# Substitutions in a minibinder against the flavin reductase RutF

The target was RutF, an NADH-FMN oxidoreductase of the flavin reductase (DIM6/NTAB) family from Alphaproteobacteria.

Target sequence, possibly a single domain of the protein: MGQRRMQGKSLRKRWKVESVQMGDSFTALDFRSACGQFATGVCVVTGMLDNKSPVGVTINSFSSVSLEPPLVLFCLDKNALSFDAFSIASRFAVNILAEDQQALSNNFARQSDDKFADIDYQVTEEGVPVLENCLTVMECRMYAVHDGGDHQIIVGEVSRIRKQREDARPLLYFRGGYNALASD

Starting sequence of the 72-residue minibinder: GPSPRSQEWAARMLRLQQEKARRLIENGASDEEKQELIEHVERQLETQGELKTPEQLEAMRQIIAKLKEALQ

Predicted complex (target, then binder):
Amino acid sequence: MGQRRMQGKSLRKRWKVESVQMGDSFTALDFRSACGQFATGVCVVTGMLDNKSPVGVTINSFSSVSLEPPLVLFCLDKNALSFDAFSIASRFAVNILAEDQQALSNNFARQSDDKFADIDYQVTEEGVPVLENCLTVMECRMYAVHDGGDHQIIVGEVSRIRKQREDARPLLYFRGGYNALASD
Amino acid sequence: GPSPRSQEWAARMLRLQQEKARRLIENGASDEEKQELIEHVERQLETQGELKTPEQLEAMRQIIAKLKEALQ
Repeated sequence: MGQRRMQGKSLRKRWKVESVQMGDSFTALDFRSACGQFATGVCVVTGMLDNKSPVGVTINSFSSVSLEPPLVLFCLDKNALSFDAFSIASRFAVNILAEDQQALSNNFARQSDDKFADIDYQVTEEGVPVLENCLTVMECRMYAVHDGGDHQIIVGEVSRIRKQREDARPLLYFRGGYNALASD
Repeated sequence: GPSPRSQEWAARMLRLQQEKARRLIENGASDEEKQELIEHVERQLETQGELKTPEQLEAMRQIIAKLKEALQ
């Protein structure tokens, strides 16, 4: 019984509560590794700052949320250079990348002031940058923004879907690296 | 009560919204652009008002009022 003096709450009445079971901890690396087992696609979220400066960020934390209304979300690091822009954007686009767009993904993953210098994009009538040659693009209105620890959860209501290269294969992300669907 | 990190986030959001509102008004932005910010702030009040201080709530209402006043 020598080990009953643990940090556990209510340990005075708790038996040798399996601190191994309830008190087990994990590192940040363990957490990222666990998340990396969930293979995802890759998208670039694009928006416009002050109606003049396009912004974009590579994201793999995309999810569908709702059918009615049609909602999606993504999570943005509070330290991202684009954080302020996306926090107050009225509109943005989710550009779902094809397998052959690793370079585009790398470009928008950088911490850089001008990620659009050599990028082909269009600006919609609503002022939203849209990237070319993706699988599909979802144009969104800002629906809600929620605090998420060291990230922000941004929810968008999809107002338009642009199908681009529906037959292309997706760019995937798995265990911290890019990946692809198997041939055939 | 709200954590310090959550209050820091709320304060940062409010500052950004105040700055955007000021710029939209000063730059003569379209009524549509001003209305979009109004709707966003109204949704935040409706869905997240319990996470804001009374001072933050009042500041958000002032953003809305100023933008509506500028909708002419």

The site on the target comprised a helical patch (Phe83, Asp84, Ser87 and Ile88), a strand running from Arg141 to Asp147, and nearby residues including Lys78, Ser90, Arg91 and Gln152. The binder met this surface with its first two helices. Every structure and binding outcome described here was predicted computationally, and none was measured. Each mutant was made from, and compared with, the best design so far, termed the incumbent.

1. Q17Y was likely a large setback. Gln17, in the binder's first helix, had only grazed target Ile88, and with tyrosine in its place the binder could not be positioned reliably on the target. There were thus no dependable contacts to explain the result, and the starting design was retained.

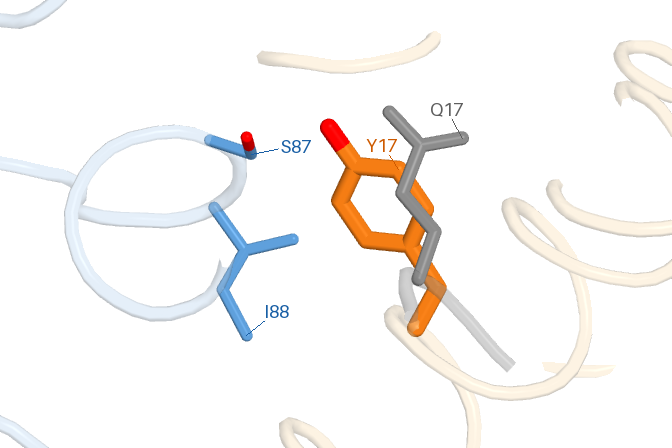
Q17Y overlaid on the earlier design's pose, with the old side chain in gray, the new one in orange, and target Ser87 and Ile88 in blue. The close-ups each come from a single predicted structure, whose polar contacts are dashed; only those that persist from model to model count as bonds in the text.

2. The W9F mutant was predicted to bind far more weakly than the incumbent. Trp9, in the binder's first helix, had rested against target Lys78, Val145, His146 and Asp147 and hydrogen-bonded to Gln152. The mutant yielded no trustworthy binding mode and was discarded. Phenylalanine is smaller and lacks the indole NH, so both surface coverage and hydrogen bonding may have suffered.

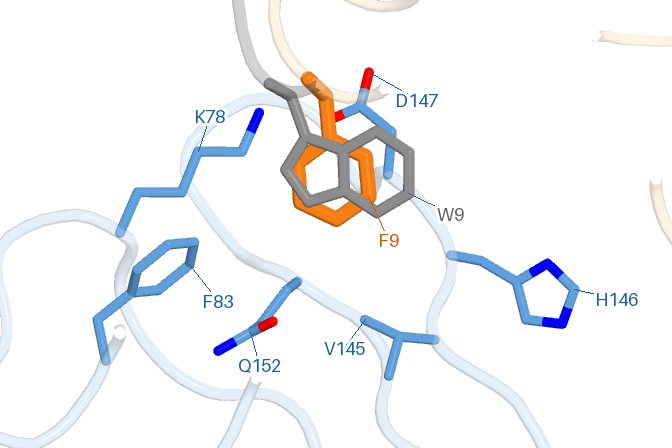
W9F with target Lys78, Phe83, Val145, His146, Asp147 and Gln152.

3. With H40L, the modelled grip on the target tightened. His40, in the binder's second helix, had made only marginal contact with target Met142 and Val145, whereas leucine packed against Met142 and Ala144. An aliphatic side chain presumably suited this nonpolar part of the strand better than a polar imidazole. The mutant became the incumbent.

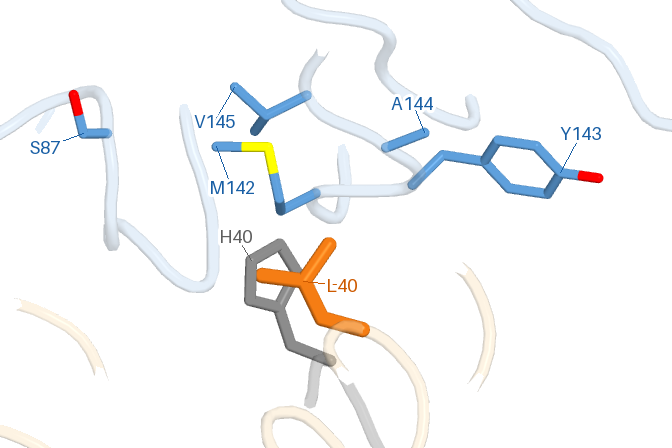
H40L with target Ser87 and Met142 through Val145.

4. Predicted binding after R43Y remained comparable. Arg43, in the binder's second helix, had lain against target Tyr143 and hydrogen-bonded to its backbone. Tyrosine packed against target Ala144 instead, while binder Glu36 gained a hydrogen bond to target Ser90. The gains may have offset the losses, and the incumbent was unchanged.

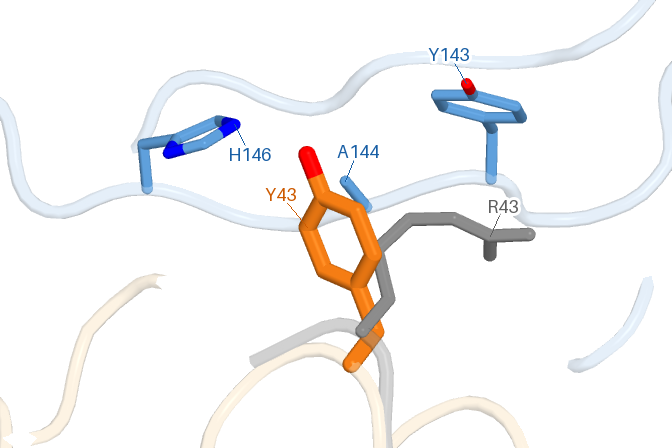
R43Y with target Tyr143, Ala144 and His146.

5. E33P was probably a neutral change. Neither the incumbent's glutamate nor the proline held a persistent target contact from this position in the second helix. Elsewhere, binder Glu36 gained a hydrogen bond to target Ser90, and binder Arg5 lost its packing against target Asp150. Proline may have been tolerated because it lay near the start of the helix, but it was not adopted.

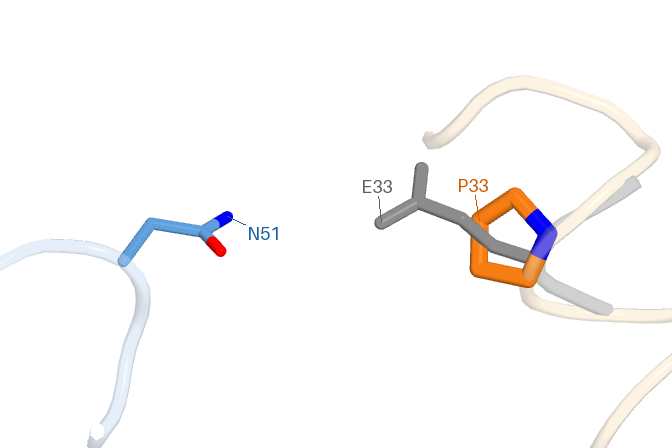
E33P with target Asn51.

6. W9F, now in the binder carrying Leu40, weakened predicted binding. Phenylalanine kept much of the tryptophan's packing and reached target Phe83, but lost Val145 and the hydrogen bond to Gln152. Hydrogen bonds from binder Ser6 to target Asp147 and from binder Arg12 to the target Lys78 backbone also disappeared, as did the contact of binder Arg5 with target Asp150. The indole therefore appeared to support its neighbours' interactions as well as its own, and it was retained.

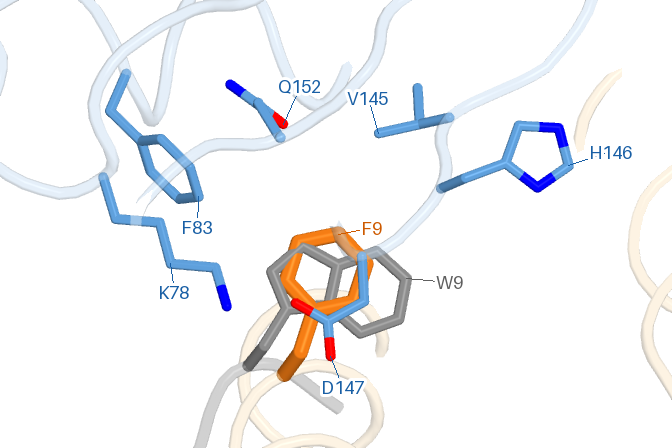
W9F among target Lys78, Phe83, Val145, His146, Asp147 and Gln152.

7. R12M was likely a setback. Arg12, in the binder's first helix, had packed against target Phe83, formed a salt bridge with Asp84 and hydrogen-bonded to the Lys78 backbone. Methionine preserved only the packing, and binder Arg5, Ser6 and Trp9 also lost contacts. This suggested that a long nonpolar chain could not stand in for the charged guanidinium group, and arginine stayed.

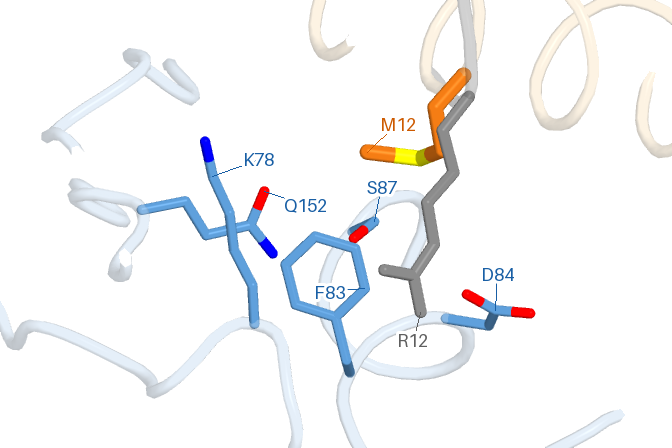
R12M with target Lys78, Phe83, Asp84, Ser87 and Gln152.

8. Evaluated on the Leu40 background, Q17Y gave a binder expected to bind more strongly than the incumbent. Tyrosine packed against target Ile88, which glutamine had merely brushed. Binder Arg43 gained contact with target Ala144, while binder Gln48 exchanged hydrogen bonds to target Val145 and His146 for packing against His146 and a bond to the Asp147 backbone. The ring plausibly covered the hydrophobic isoleucine better, although the contrast with the first mutant implied that this benefit depended on Leu40. Q17Y was carried forward.

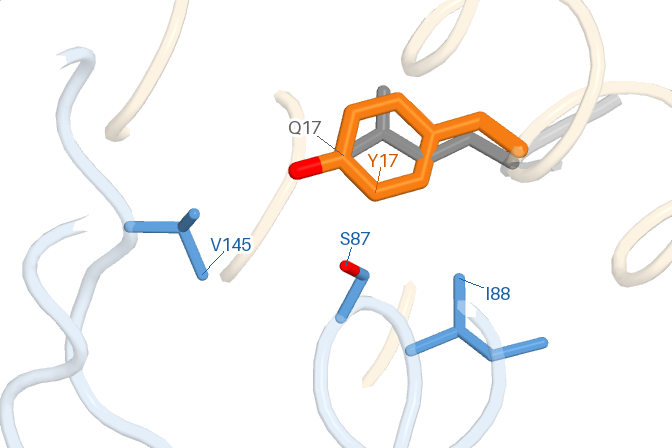
Q17Y with target Ser87, Ile88 and Val145.

9. The computed grip of the Q48E mutant tightened. Glutamate, in the binder's second helix, kept the packing against target His146 and hydrogen-bonded to that residue in place of the Asp147 backbone. A carboxylate is a good acceptor for an imidazole NH, which may explain the gain. This mutant became the incumbent.

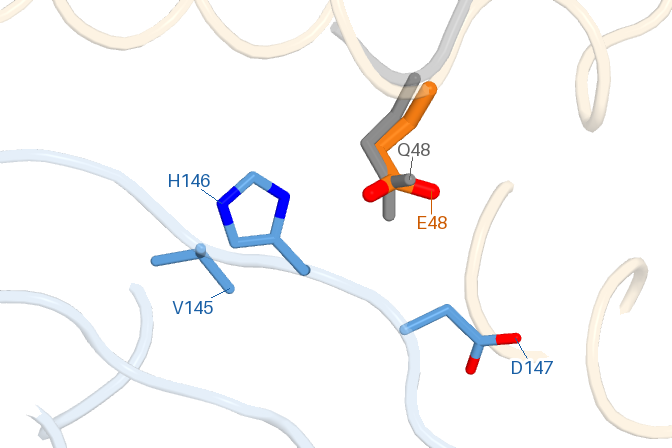
Q48E with target Val145, His146 and Asp147.

10. After R5H and W9F together, predicted binding deteriorated sharply. Arg5, in the binder's first helix, had lain against target Gly149 and Asp150, whereas histidine only skimmed Asp147. Binder Phe9 again lacked the hydrogen bond to target Gln152. Binder Leu40, Thr47 and Leu51 lost packing along the target strand, although Glu36 and Gln44 gained hydrogen bonds. The result agreed with the earlier W9F mutants, but the share due to R5H could not be separated. Neither substitution was kept.

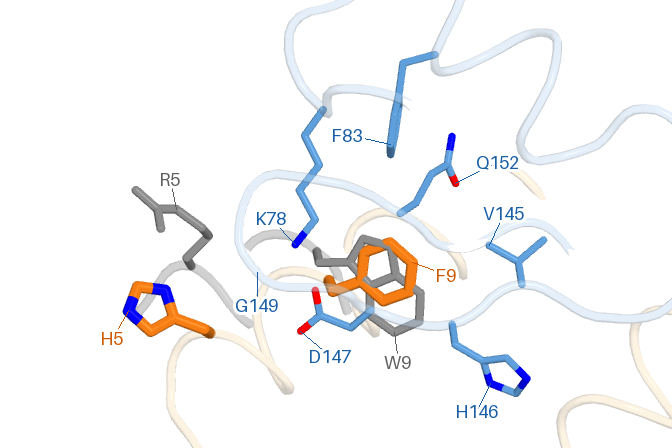
R5H and W9F with target Lys78, Phe83, Val145 through Asp147, Gly149 and Gln152.

11. R22K probably made no difference to binding. Neither arginine nor lysine engaged the target consistently from this position in the binder's first helix, and the exchange conserved the positive charge. The incumbent stood.

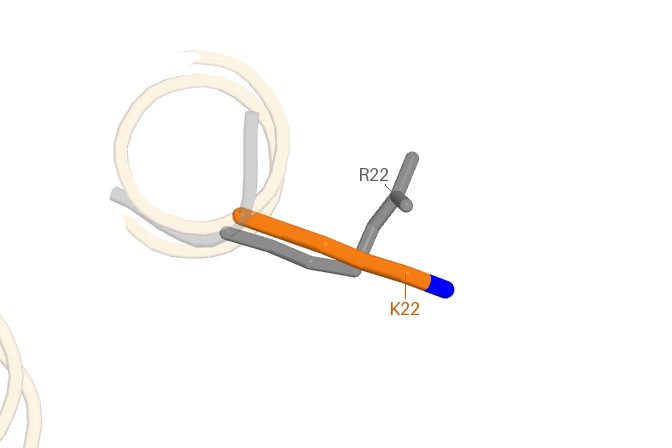
R22K, with no target residue near enough to be drawn.

12. Q7K and E58A together left predicted binding as it was. The positions lay in the binder's first and third helices, respectively, and had no lasting target contact before or after. The shift towards positive charge apparently mattered little there, and the pair was not adopted.

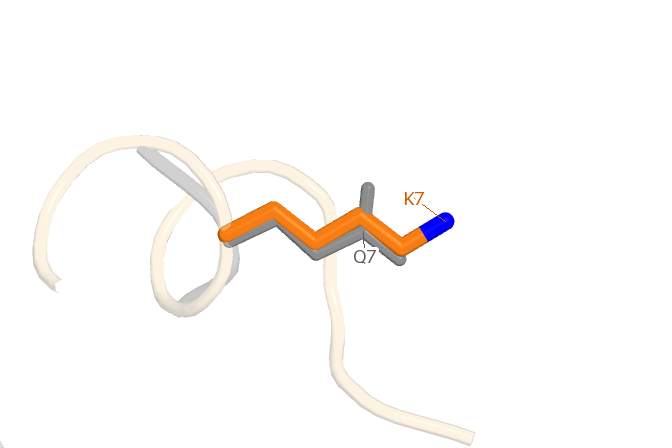
Q7K, with no target residue within drawing range.

13. P54D was likely neutral. Replacing a rigid proline with a charged aspartate in the binder's third helix neither created nor removed a stable target contact, which may account for the tolerance. Proline was retained.

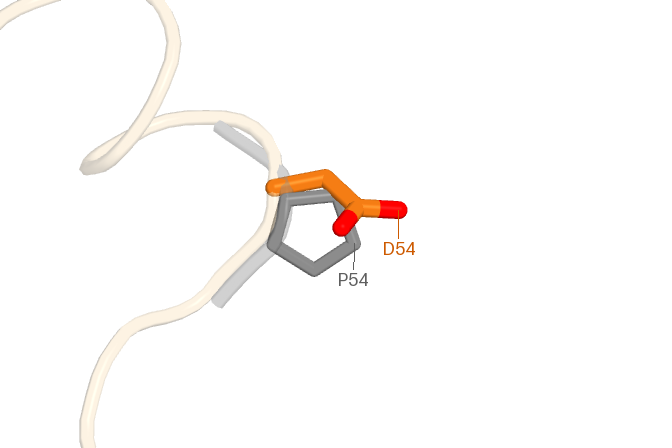
P54D, with no target residue close enough to appear.

14. The E69A mutant was computed to bind about as strongly as the incumbent. Glu69, also in the binder's third helix, had no regular partner on the target, and alanine acquired none. The carboxylate seemed dispensable, but its removal was not carried forward.

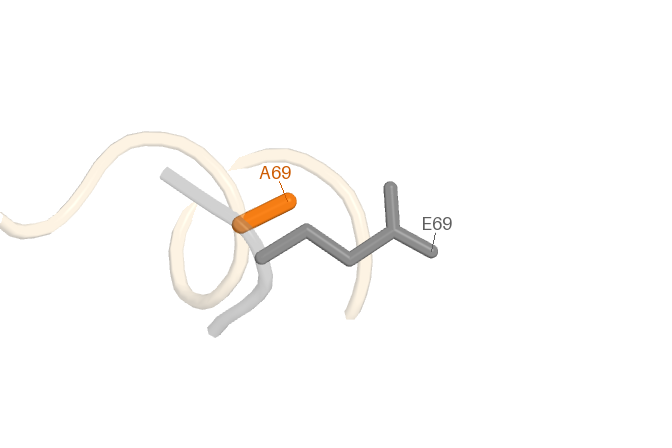
E69A, with no target residue near enough to be shown.

15. With K20G, the modelled grip loosened. Lys20, in the binder's first helix, had packed against target Ile88 and hydrogen-bonded to its backbone and to Ser90. Glycine, having no side chain, maintained none of this. The lost contacts were the simplest explanation, although glycine may also have destabilized the helix. Lysine stayed.

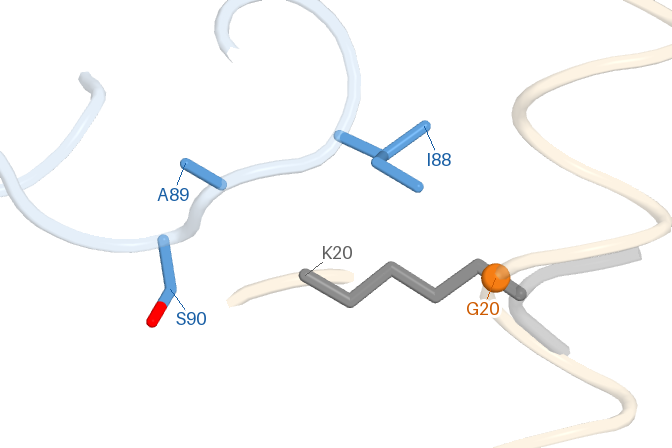
K20G with target Ile88, Ala89 and Ser90.

16. Predicted binding after Q44L and K52F improved. Position 44, in the binder's second helix, only grazed target Val145 as either residue, and loop position 52 made no sustained target contact in either form. Elsewhere, binder Trp9 gained packing against target Gln152, and binder Met13 against target Phe83 and Gln152. Contacts at the substituted positions did not explain the gain, which may have reflected a subtle reseating of the binder. Neither substitution could be credited alone, and both were carried forward.

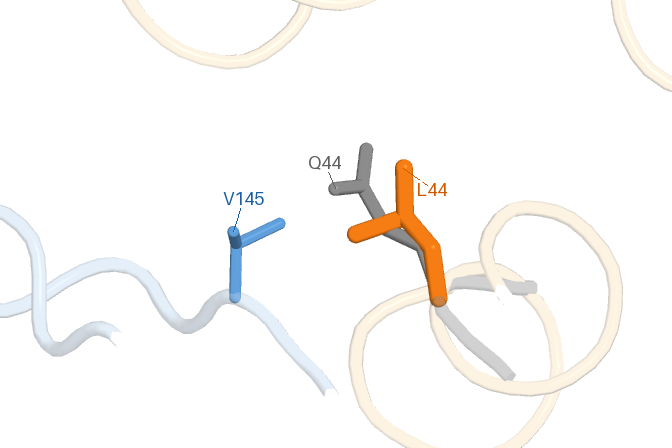
Q44L with target Val145.

17. R12S with R43Y probably made a much worse binder. Binder Arg12 had engaged target Lys78, Phe83 and Asp84, and binder Arg43 had engaged target Tyr143 and Ala144, but the mutant could not be placed with any certainty. The earlier single substitutions pointed to the loss of Arg12 as the likelier cause, although R12S was never isolated and R43Y might have behaved differently on this background. The incumbent was retained.

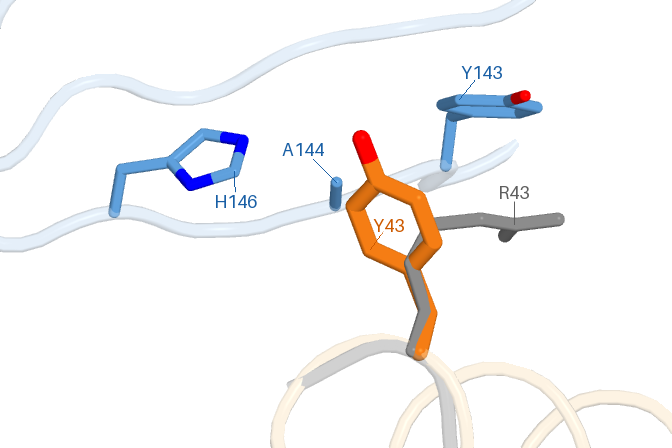
R43Y overlaid on the earlier design's pose, with target Tyr143, Ala144 and His146.

The best design overall was the sixteenth mutant, which carried Q17Y, H40L, Q44L, Q48E and K52F. It was predicted to bind far better than the starting design, and its interface was modelled with confidence.

Final sequence: GPSPRSQEWAARMLRLYQEKARRLIENGASDEEKQELIELVERLLETEGELFTPEQLEAMRQIIAKLKEALQ

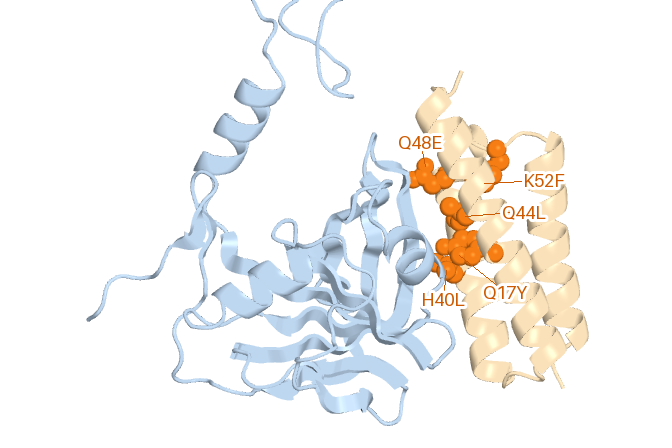
The final complex, with the target in pale blue, the binder in pale orange, and side chains that differ from the start as orange spheres.

In the binder's first helix, the predictions favored side chains that combined packing with polar bonds: tryptophan at position 9 against the target strand and Gln152, arginine at 12 beside target Phe83 and Asp84, and lysine at 20 reaching the target Ile88 backbone. Tyrosine at 17, which in the final model covered target Ile88 and hydrogen-bonded to the Ser87 backbone, was favored only once binder Leu40 was present.

In the second helix, they favored an aliphatic residue at 40 against target Met142 and Ala144, and a carboxylate at 48 facing target His146. Binder Leu44 and the loop residue Phe52 were supported only as a pair. Binder Glu32 and Glu36 formed salt bridges with target Arg91 but were never varied, while position 43 accepted tyrosine as a single substitution without gain.

The predictions argued against shrinking binder Trp9 to phenylalanine, removing the charge of Arg12 or stripping away the side chain of Lys20. The substitutions tried at binder positions 7, 22, 33, 54, 58 and 69, which lacked persistent target contacts, offered no expected benefit.